Target, a DUF4168 domain-containing protein from Flavobacteriaceae: MKKLLVLNLCFLSLIPLKSIAQSEIETKAISGAKLICNCTKTSLSKNSIDVVKLAEIYKSYNTNKKLLSKYNSDVQKINNKINLNYSTIESDIYACRSQFTQKYKSYLKNREFLSRIETIINNNPYTAGPKLIKTLAN

Starting nanobody (VHH), numbered sequentially along the chain: QGQLVESGGGLVQPGGSLRLSCADAGDNFSSKILAWYRQAPGKERELVARIFSSGNIEYADFVKGRFTISRDNAKSTLYLQMNSLKPEDTAMYYCARSDSLGSLEEYWGQGTRVTVSA

Structure prediction before any mutation:
């Protein structure tokens, strides 16, 4: 029996089969990643970042880099917005980390928990996308 | 990964001052969020001060104006000026850095010891 745990925009890859990934650590890590990714997306949107285009650019970069050329204008536009609002974006995203740290305090010494969180976050368009934009714009 | 090396710790009497330094041999120092943490014997590590790449600063409540965090991007060096030191400031002091955007990763130095003793 195959069951995909479909999380909105926080997961870009296949979720492991439910019967393989059924642990408290895995469940808490997915919940923690969801909190960070959603908080980050909201923070970017509040700061005038086009999160829909950000996600499209991120997807193109990871699936077919030849399609990136059609986003050249969008990359520059998003980069300009990041630079304009950088102070607020930086503080808001860091506050997302603080909210996560407080909620999941008892898991922060668990190496598997942290590794799973980092894997999800490094593959999510909202948590990984802003750094990609800055790289592509330069 | 860059290497963080703390220095400037030592033994000082109550009311004294110390200036801690943290040299970062890594790339892109100016784009990092930097912090000082401390850990006293038998206690959990705690934030002392953080300075964002934007220049925004956060201090722990116990600092109460006694410490000043600063950064020199040209020298890739983080500082902590500590004034009016108290015995309860005795701890290992660590610098740390993380990315301004994205990753949760935070990198730490080896620490420098501060002892405040009458």
């Amino acid at each position: 029996m195959k069951k995909l745990l479909v999380l909105n925009l926080c997961f870009l890859s296949l979720i492991p089969l439910k019967s393989i990934a059924q642990s408290e650590i895995e469940t808490k890590a997915i919940s923690g990643a969801k909190l960070i990714c959603n908080c980050t997306k909201t923070s970017l949107s509040k700061n005038s970042i086009d999160v829909v285009k950000l996600a499209e650019i991120y997807k193109s970069y990871n699936t077919n880099k030849k399609l990136l050329s059609k986003y050249n204008s969008d990359v520059q536009k998003i980069n300009n917005k990041i630079n304009l609002n950088y102070s607020t974006i930086e503080s808001d995203i860091y506050a997302c980390r603080s909210q996560f740290t407080q909620k999941y305090k008892s898991y922060l010494k668990n190496r598997e928990f942290l590794s799973r969180i980092e894997t999800i976050i490094n593959n999510n368009p909202y948590t990984a996308g802003p750094k990609l934009i800055k790289t592509l714009a330069n | 990964q860059g290497q963080l090396v703390e220095s400037g710790g030592g033994l000082v009497q109550p009311g004294g001052s110390l200036r801690l330094s943290c040299a970062d041999a890594g790339d892109n120092f100016s784009s990092k969020i930097l912090a000082w943490y401390r850990q006293a014997p038998g206690k959990e590590r705690e934030l002392v001060a953080r300075i964002f790449s934007s220049g925004n600063i956060e201090y722990a409540d116990f600092v109460k104006g006694r410490f000043t965090i600063s950064r020199d991007n040209a020298k890739s060096t983080l500082y902590l000026q500590m004034n009016s030191l108290k015995p309860e400031d005795t701890a290992m002091y660590y610098c740390a850095r993380s990315d301004s955007l994205g990753s949760l990763e935070e990198y730490w130095g080896q620490g420098t010891r501060v002892t405040v003793s009458a």

All structures and changes in binding described here are computed predictions rather than measurements.

## Candidate 1

The mutation p.Leu101Pro replaces a leucine in the binder's CDR3 that rests against target Tyr86 and Pro130. It is computed to be highly favorable relative to the starting design, and the candidate becomes the incumbent.

The proline lies instead against target Glu90, Ile93 and Tyr94. Binder Glu106 gains a salt bridge to target Arg97, while binder Asp99 loses its backbone hydrogen bond with that arginine and binder Ser100 loses its contacts with target Glu90. Proline restricts the backbone and may hold CDR3 in a shape suited to this helical surface.

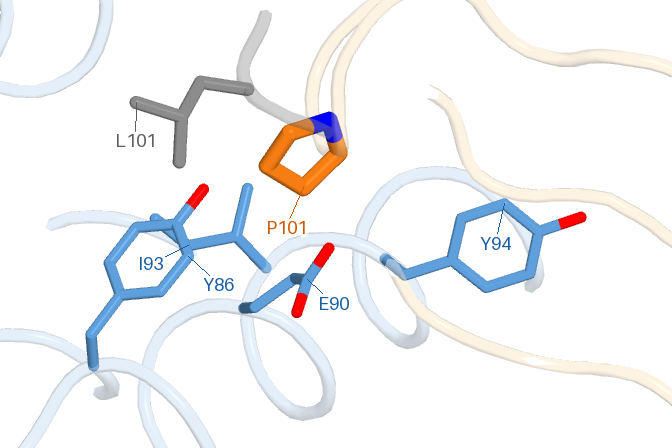
Close-up of p.Leu101Pro with the old binder overlaid on the new pose, showing the old side chain in gray, the new in orange, and target Tyr86, Glu90, Ile93 and Tyr94 in blue. Throughout, dashed lines are the polar contacts of just the one model drawn; the description keeps to bonds found in a majority of the models.

## Candidate 2

This candidate combines p.Ser54Ala in CDR2 with p.Gly102Leu in CDR3. The serine touches target Ser87 and hydrogen-bonds to target Glu90 through both backbone and side chain; the glycine only grazes target Ile93. The calculation favors the pair, and both mutations are carried forward.

Ala54 keeps the backbone bond and contacts target Tyr86 and Ser87, Leu102 reaches target Ile93 and Thr127, and binder Asn56 gains a hydrogen bond to the backbone of target Ser87. Added nonpolar contact plausibly outweighs the lost hydroxyl bond, although neither mutation can be credited separately.

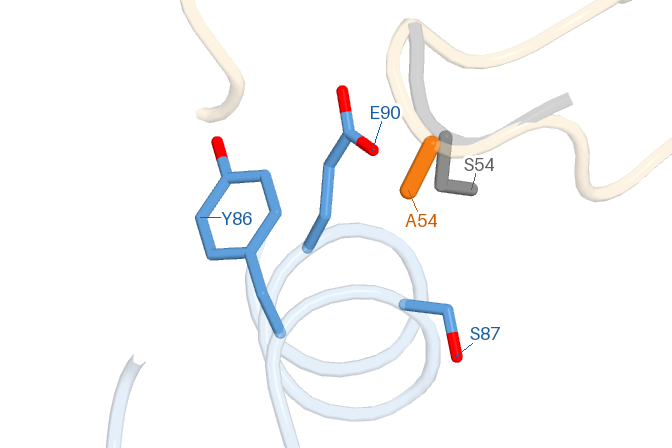
The p.Ser54Ala site with target Tyr86, Ser87 and Glu90.

## Candidate 3

In CDR2, p.Asn56Lys replaces the asparagine that touches target Ser87 and bonds to its backbone. In CDR3, p.Ser98Asn replaces a serine in marginal contact with target Tyr94 and Arg97. The result is expected to be a stronger binder and becomes the incumbent.

Lys56 lies against target Ser91 and Asn98 against target Tyr94, each forming a hydrogen bond with its partner. The longer polar side chains may reach these hydroxyl-bearing residues more easily, but their individual contributions are unresolved.

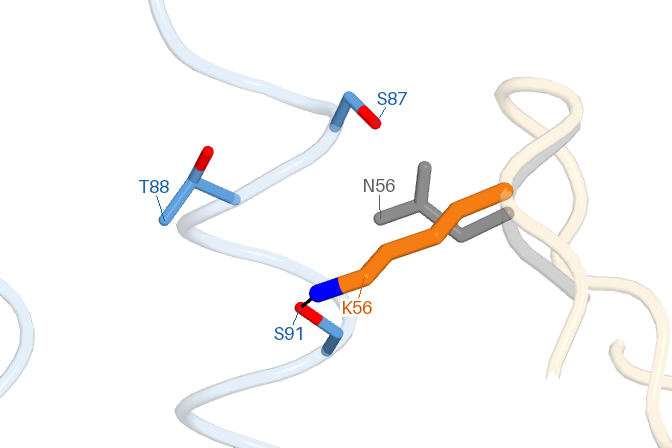
The p.Asn56Lys site with target Ser87, Thr88 and Ser91.

## Candidate 4

Here p.Ser53Ala removes a CDR2 hydroxyl bonded to target Glu90, and p.Pro101Ile replaces the proline seated on target Glu90, Ile93 and Tyr94. The predicted effect is negative, so the incumbent stays.

Ala53 retains only the backbone bond to target Glu90, and Ile101 lacks the contact with target Tyr94, although binder Ala54 picks up contact with target Tyr86. Either the missing hydroxyl or a less constrained CDR3 could contribute.

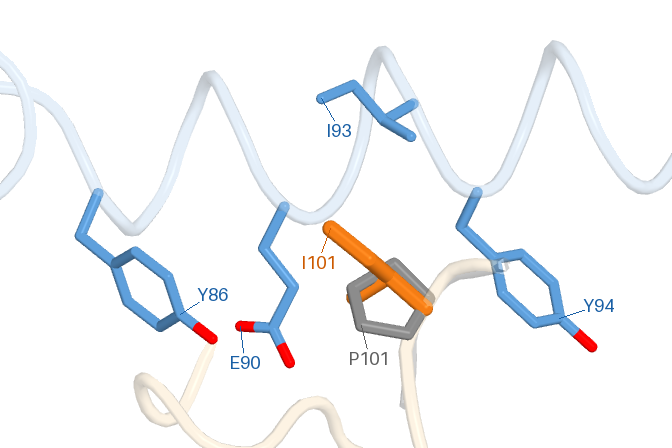
View of p.Pro101Ile beside target Tyr86, Glu90, Ile93 and Tyr94.

## Candidate 5

Now p.Pro101Ile appears alone, again replacing the proline that contacts target Glu90, Ile93 and Tyr94. It is disfavored by the calculation and is not retained.

Isoleucine touches the same residues, and binder Ala54 gains contact with target Tyr86, so the contacts do not explain the decline. Proline's advantage over both leucine and isoleucine more likely lies in backbone geometry. Since this mutation is unfavorable by itself, candidate 4 establishes no separate cost for p.Ser53Ala.

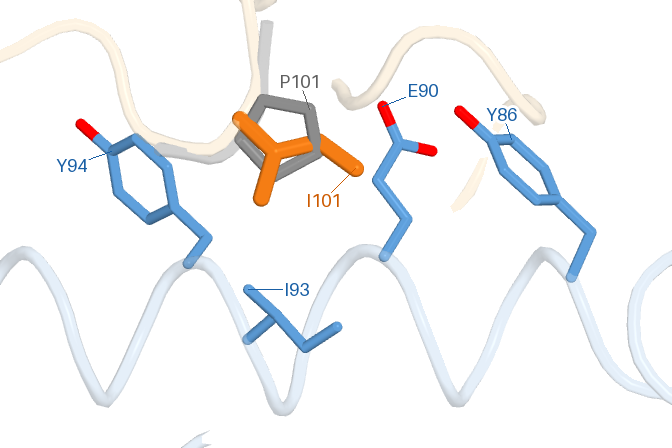
The p.Pro101Ile site with target Tyr86, Glu90, Ile93 and Tyr94.

## Candidate 6

The CDR3 mutation p.Leu104Asp replaces a leucine that sits against target Phe100 and Ile117 and makes a backbone hydrogen bond with target Arg97. It is predicted to be severely damaging, and the incumbent is kept.

Asp104 forms a salt bridge with target Arg97 in place of those interactions, and binder Asn98 loses its hydrogen bond to target Tyr94. The charge pair apparently cannot repay the lost hydrophobic contact and the cost of stripping water from a carboxylate.

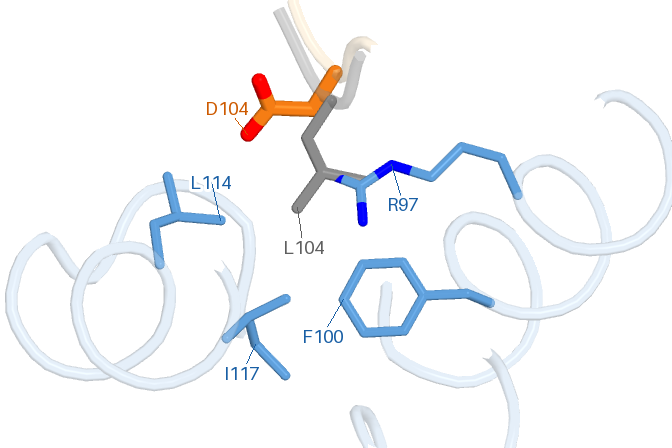
View of p.Leu104Asp with target Arg97, Phe100, Leu114 and Ile117.

## Candidate 7

Both p.Asn98Arg and p.Pro101Phe lie in CDR3. The asparagine touches and hydrogen-bonds to target Tyr94, while the proline meets target Glu90, Ile93 and Tyr94. This candidate is expected to be a much weaker binder and is set aside.

Arg98 touches target Tyr94 without the hydrogen bond, and Phe101 trades target Tyr94 for Tyr86. Binder Leu102 leaves target Ile93 and Thr127, and the backbone bond between binder Ser103 and target Arg97 shifts to Leu102. The bulkier pair seems to rearrange the loop at its neighbors' expense.

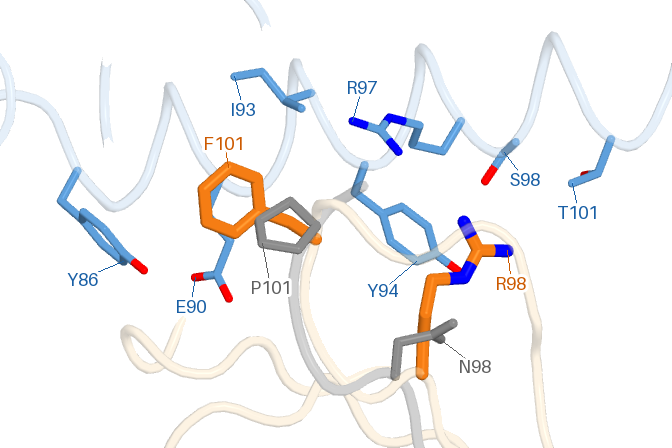
The p.Pro101Phe and p.Asn98Arg sites with target Tyr86, Glu90, Ile93, Tyr94 and Arg97.

## Candidate 8

In CDR2, p.Phe52Glu replaces an aromatic ring lying across target Glu90, Ser91 and Tyr94. The predicted effect is strongly negative, leaving the incumbent in place.

No reliable binding arrangement emerges, so new contacts cannot be assigned. Loss of the ring and repulsion from target Glu90 are both plausible causes.

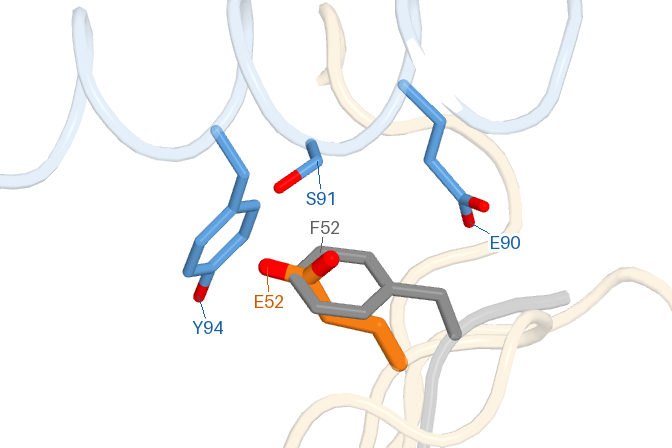
View of p.Phe52Glu with target Glu90, Ser91 and Tyr94.

## Candidate 9

This candidate pairs p.Ile33Phe in CDR1 with p.Arg50Tyr in CDR2. The isoleucine contacts target Glu90 and Tyr94, and the arginine lies against that tyrosine and hydrogen-bonds to it. The calculation strongly disfavors the pair, and neither mutation is kept.

The binder cannot be placed on the target with confidence. Two added rings may crowd target Tyr94, but the loss of the arginine's hydrogen bond could also matter.

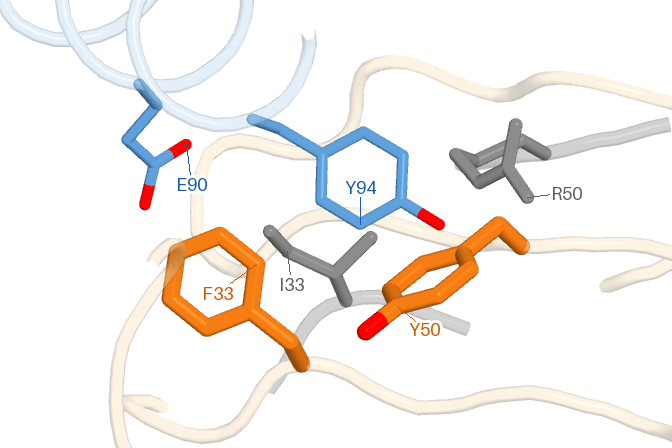
The p.Ile33Phe and p.Arg50Tyr sites with target Glu90 and Tyr94.

## Candidate 10

With p.Ser53Arg and p.Pro101Tyr, the binder exchanges the serine bonded to target Glu90 and the proline resting on target Glu90, Ile93 and Tyr94. The combination is computed to be very unfavorable and is dropped.

Arg53 touches target Tyr86 and keeps the backbone bond, but lacks the serine's side-chain bond and brings a positive charge near target Lys134. Tyr101, like phenylalanine, contacts target Tyr86 in place of Tyr94. Repulsion may compound an altered loop shape.

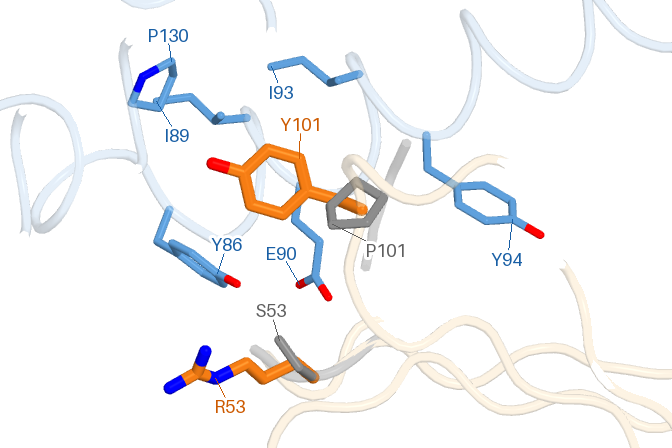
View of p.Pro101Tyr and p.Ser53Arg with target Tyr86, Ile89, Glu90, Ile93, Tyr94 and Pro130.

## Candidate 11

The mutations p.Ile33Tyr and p.Pro101Ile replace residues that both contact target Glu90 and Tyr94, the proline also touching target Ile93. A much weaker binder is expected, and the incumbent stands.

Tyr33 hydrogen-bonds to target Glu90 but leaves target Tyr94, while Ile101 keeps the proline's partners. Target Arg97 gains a salt bridge with binder Glu106 and loses the backbone bond with binder Leu104. The decline exceeds that of p.Pro101Ile alone, suggesting that tyrosine fits binder position 33 poorly, at least in this combination.

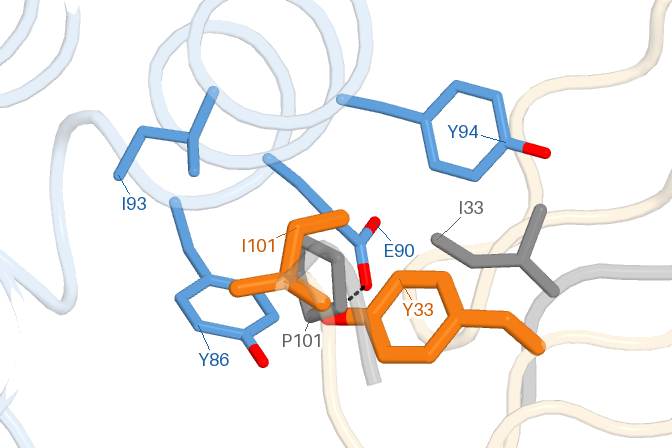
The p.Pro101Ile and p.Ile33Tyr sites with target Tyr86, Glu90, Ile93 and Tyr94.

## Candidate 12

Within CDR2, p.Phe52Lys replaces the ring covering target Glu90, Ser91 and Tyr94, and p.Lys56Ser shortens the side chain bonded to target Ser91. Together they are predicted to be highly damaging and are not adopted.

Lys52 touches the same residues as the ring, but Ser56 scarcely reaches target Ser91, and binder Asn98 loses its hydrogen bond to target Tyr94. A flexible, charged chain may substitute poorly for a flat nonpolar surface, although the two mutations' effects cannot be separated.

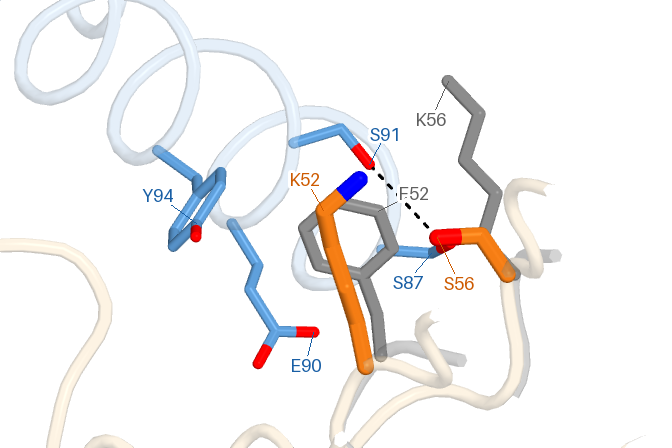
View of p.Phe52Lys and p.Lys56Ser with target Ser87, Glu90, Ser91 and Tyr94.

## Candidate 13

The CDR3 mutation p.Ser103Pro alters a residue that makes a backbone hydrogen bond with target Arg97. It is strongly disfavored by the calculation, so serine stays.

Pro103 makes no consistent target contact, and binder Pro101 lifts away from target Glu90, Ile93 and Tyr94, although binder Leu102 gains contact with target Ile121. At this position, proline's rigidity probably forces the loop out of its seated shape.

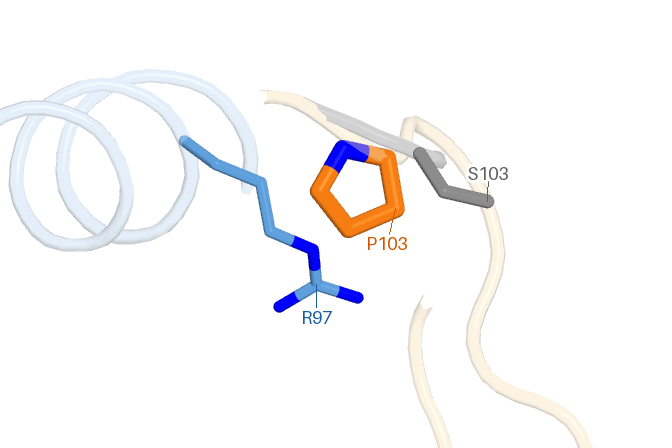
The p.Ser103Pro site with target Arg97.

## Candidate 14

Two CDR3 leucines change in p.Leu102Thr and p.Leu104Asp. The first contacts target Ile93 and Thr127; the second contacts target Phe100 and Ile117 and has a backbone bond with target Arg97. The pair is computed to be unfavorable, and the incumbent remains.

Thr102 only brushes target Ile93 and Arg97, while Asp104 forms a salt bridge with that arginine and touches target Thr101. Binder Asn98 and Ser103 lose their hydrogen bonds to the target. Reduced hydrophobic contact is a likely cost, but the contacts do not explain why the decline is smaller than with p.Leu104Asp alone.

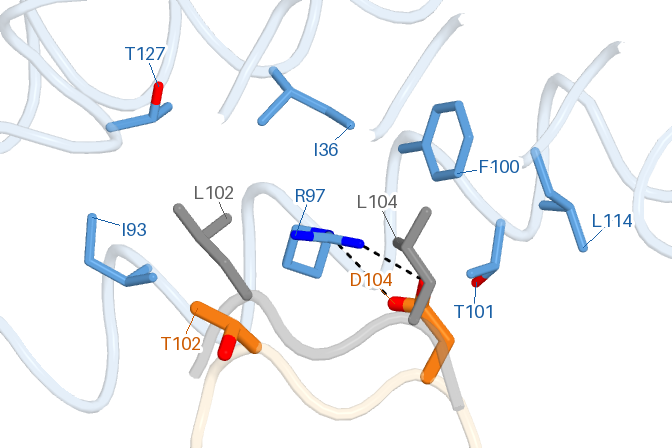
View of p.Leu104Asp and p.Leu102Thr with target Ile36, Ile93, Arg97, Phe100, Thr101, Leu114 and Thr127.

## Candidate 15

In CDR1, p.Ile33Trp enlarges the residue against target Glu90 and Tyr94, while p.Glu106Leu replaces a CDR3 glutamate in slight contact with target Tyr94 and Arg97. The predicted effect is sharply negative, and neither mutation is retained.

The modelled complex is too uncertain for contacts to be read. Every candidate with an aromatic residue at binder position 33 fares much worse than the incumbent, which suggests limited room, though each carries a second mutation.

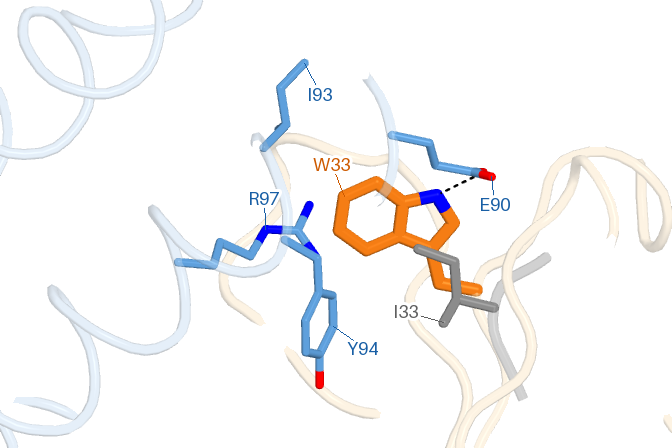
The p.Ile33Trp site with target Glu90, Ile93, Tyr94 and Arg97.

## Design preferences

Candidate 3 ranks highest overall, carrying p.Ser54Ala, p.Asn56Lys, p.Ser98Asn, p.Leu101Pro and p.Gly102Leu. Its interface is modelled with confidence, and it is expected to be a much stronger binder than the starting design.

Its sequence: QGQLVESGGGLVQPGGSLRLSCADAGDNFSSKILAWYRQAPGKERELVARIFSAGKIEYADFVKGRFTISRDNAKSTLYLQMNSLKPEDTAMYYCARNDSPLSLEEYWGQGTRVTVSA

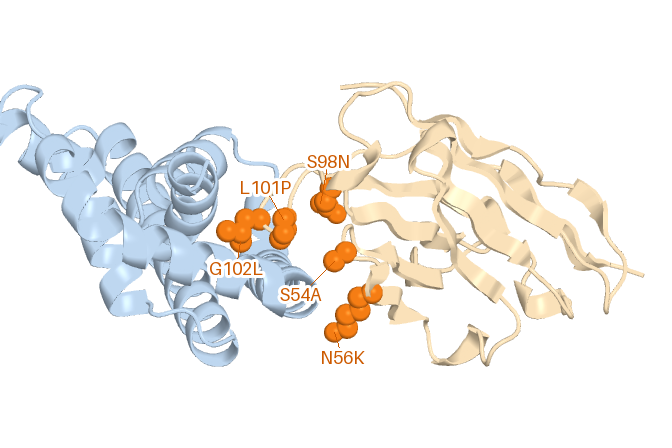
The whole final complex, with the target in pale blue, the binder in pale orange and side chains that differ from the start as orange spheres.

The predictions favor a binder that covers the target's helical surface around Glu90, Ile93, Tyr94 and Arg97. In CDR3, they favor proline at position 101, probably for loop shape, and nonpolar side chains at 102 and 104, where leucines meet target Ile93 and Thr127, and Phe100 and Ile117, respectively. Binder Ser103 and Leu104 add backbone hydrogen bonds with target Arg97.

Around target Tyr94, the preferred binder presents aliphatic Ile33, aromatic Phe52, and hydrogen-bonding Arg50 and Asn98. Its small Ser53 and Ala54 engage target Glu90, and its long, polar Lys56 reaches target Ser91. Single mutations support the preferences at binder positions 52, 101, 103 and 104; the others rest on paired changes.

On the binder, the predictions argue against charge at 52, aspartate at 104, proline at 103 and, more tentatively, aromatic rings at 33, 50 or 101 and arginine at 53 or 98. They favor preserving loop shape and nonpolar contact over adding a salt bridge or hydrogen bond at their expense.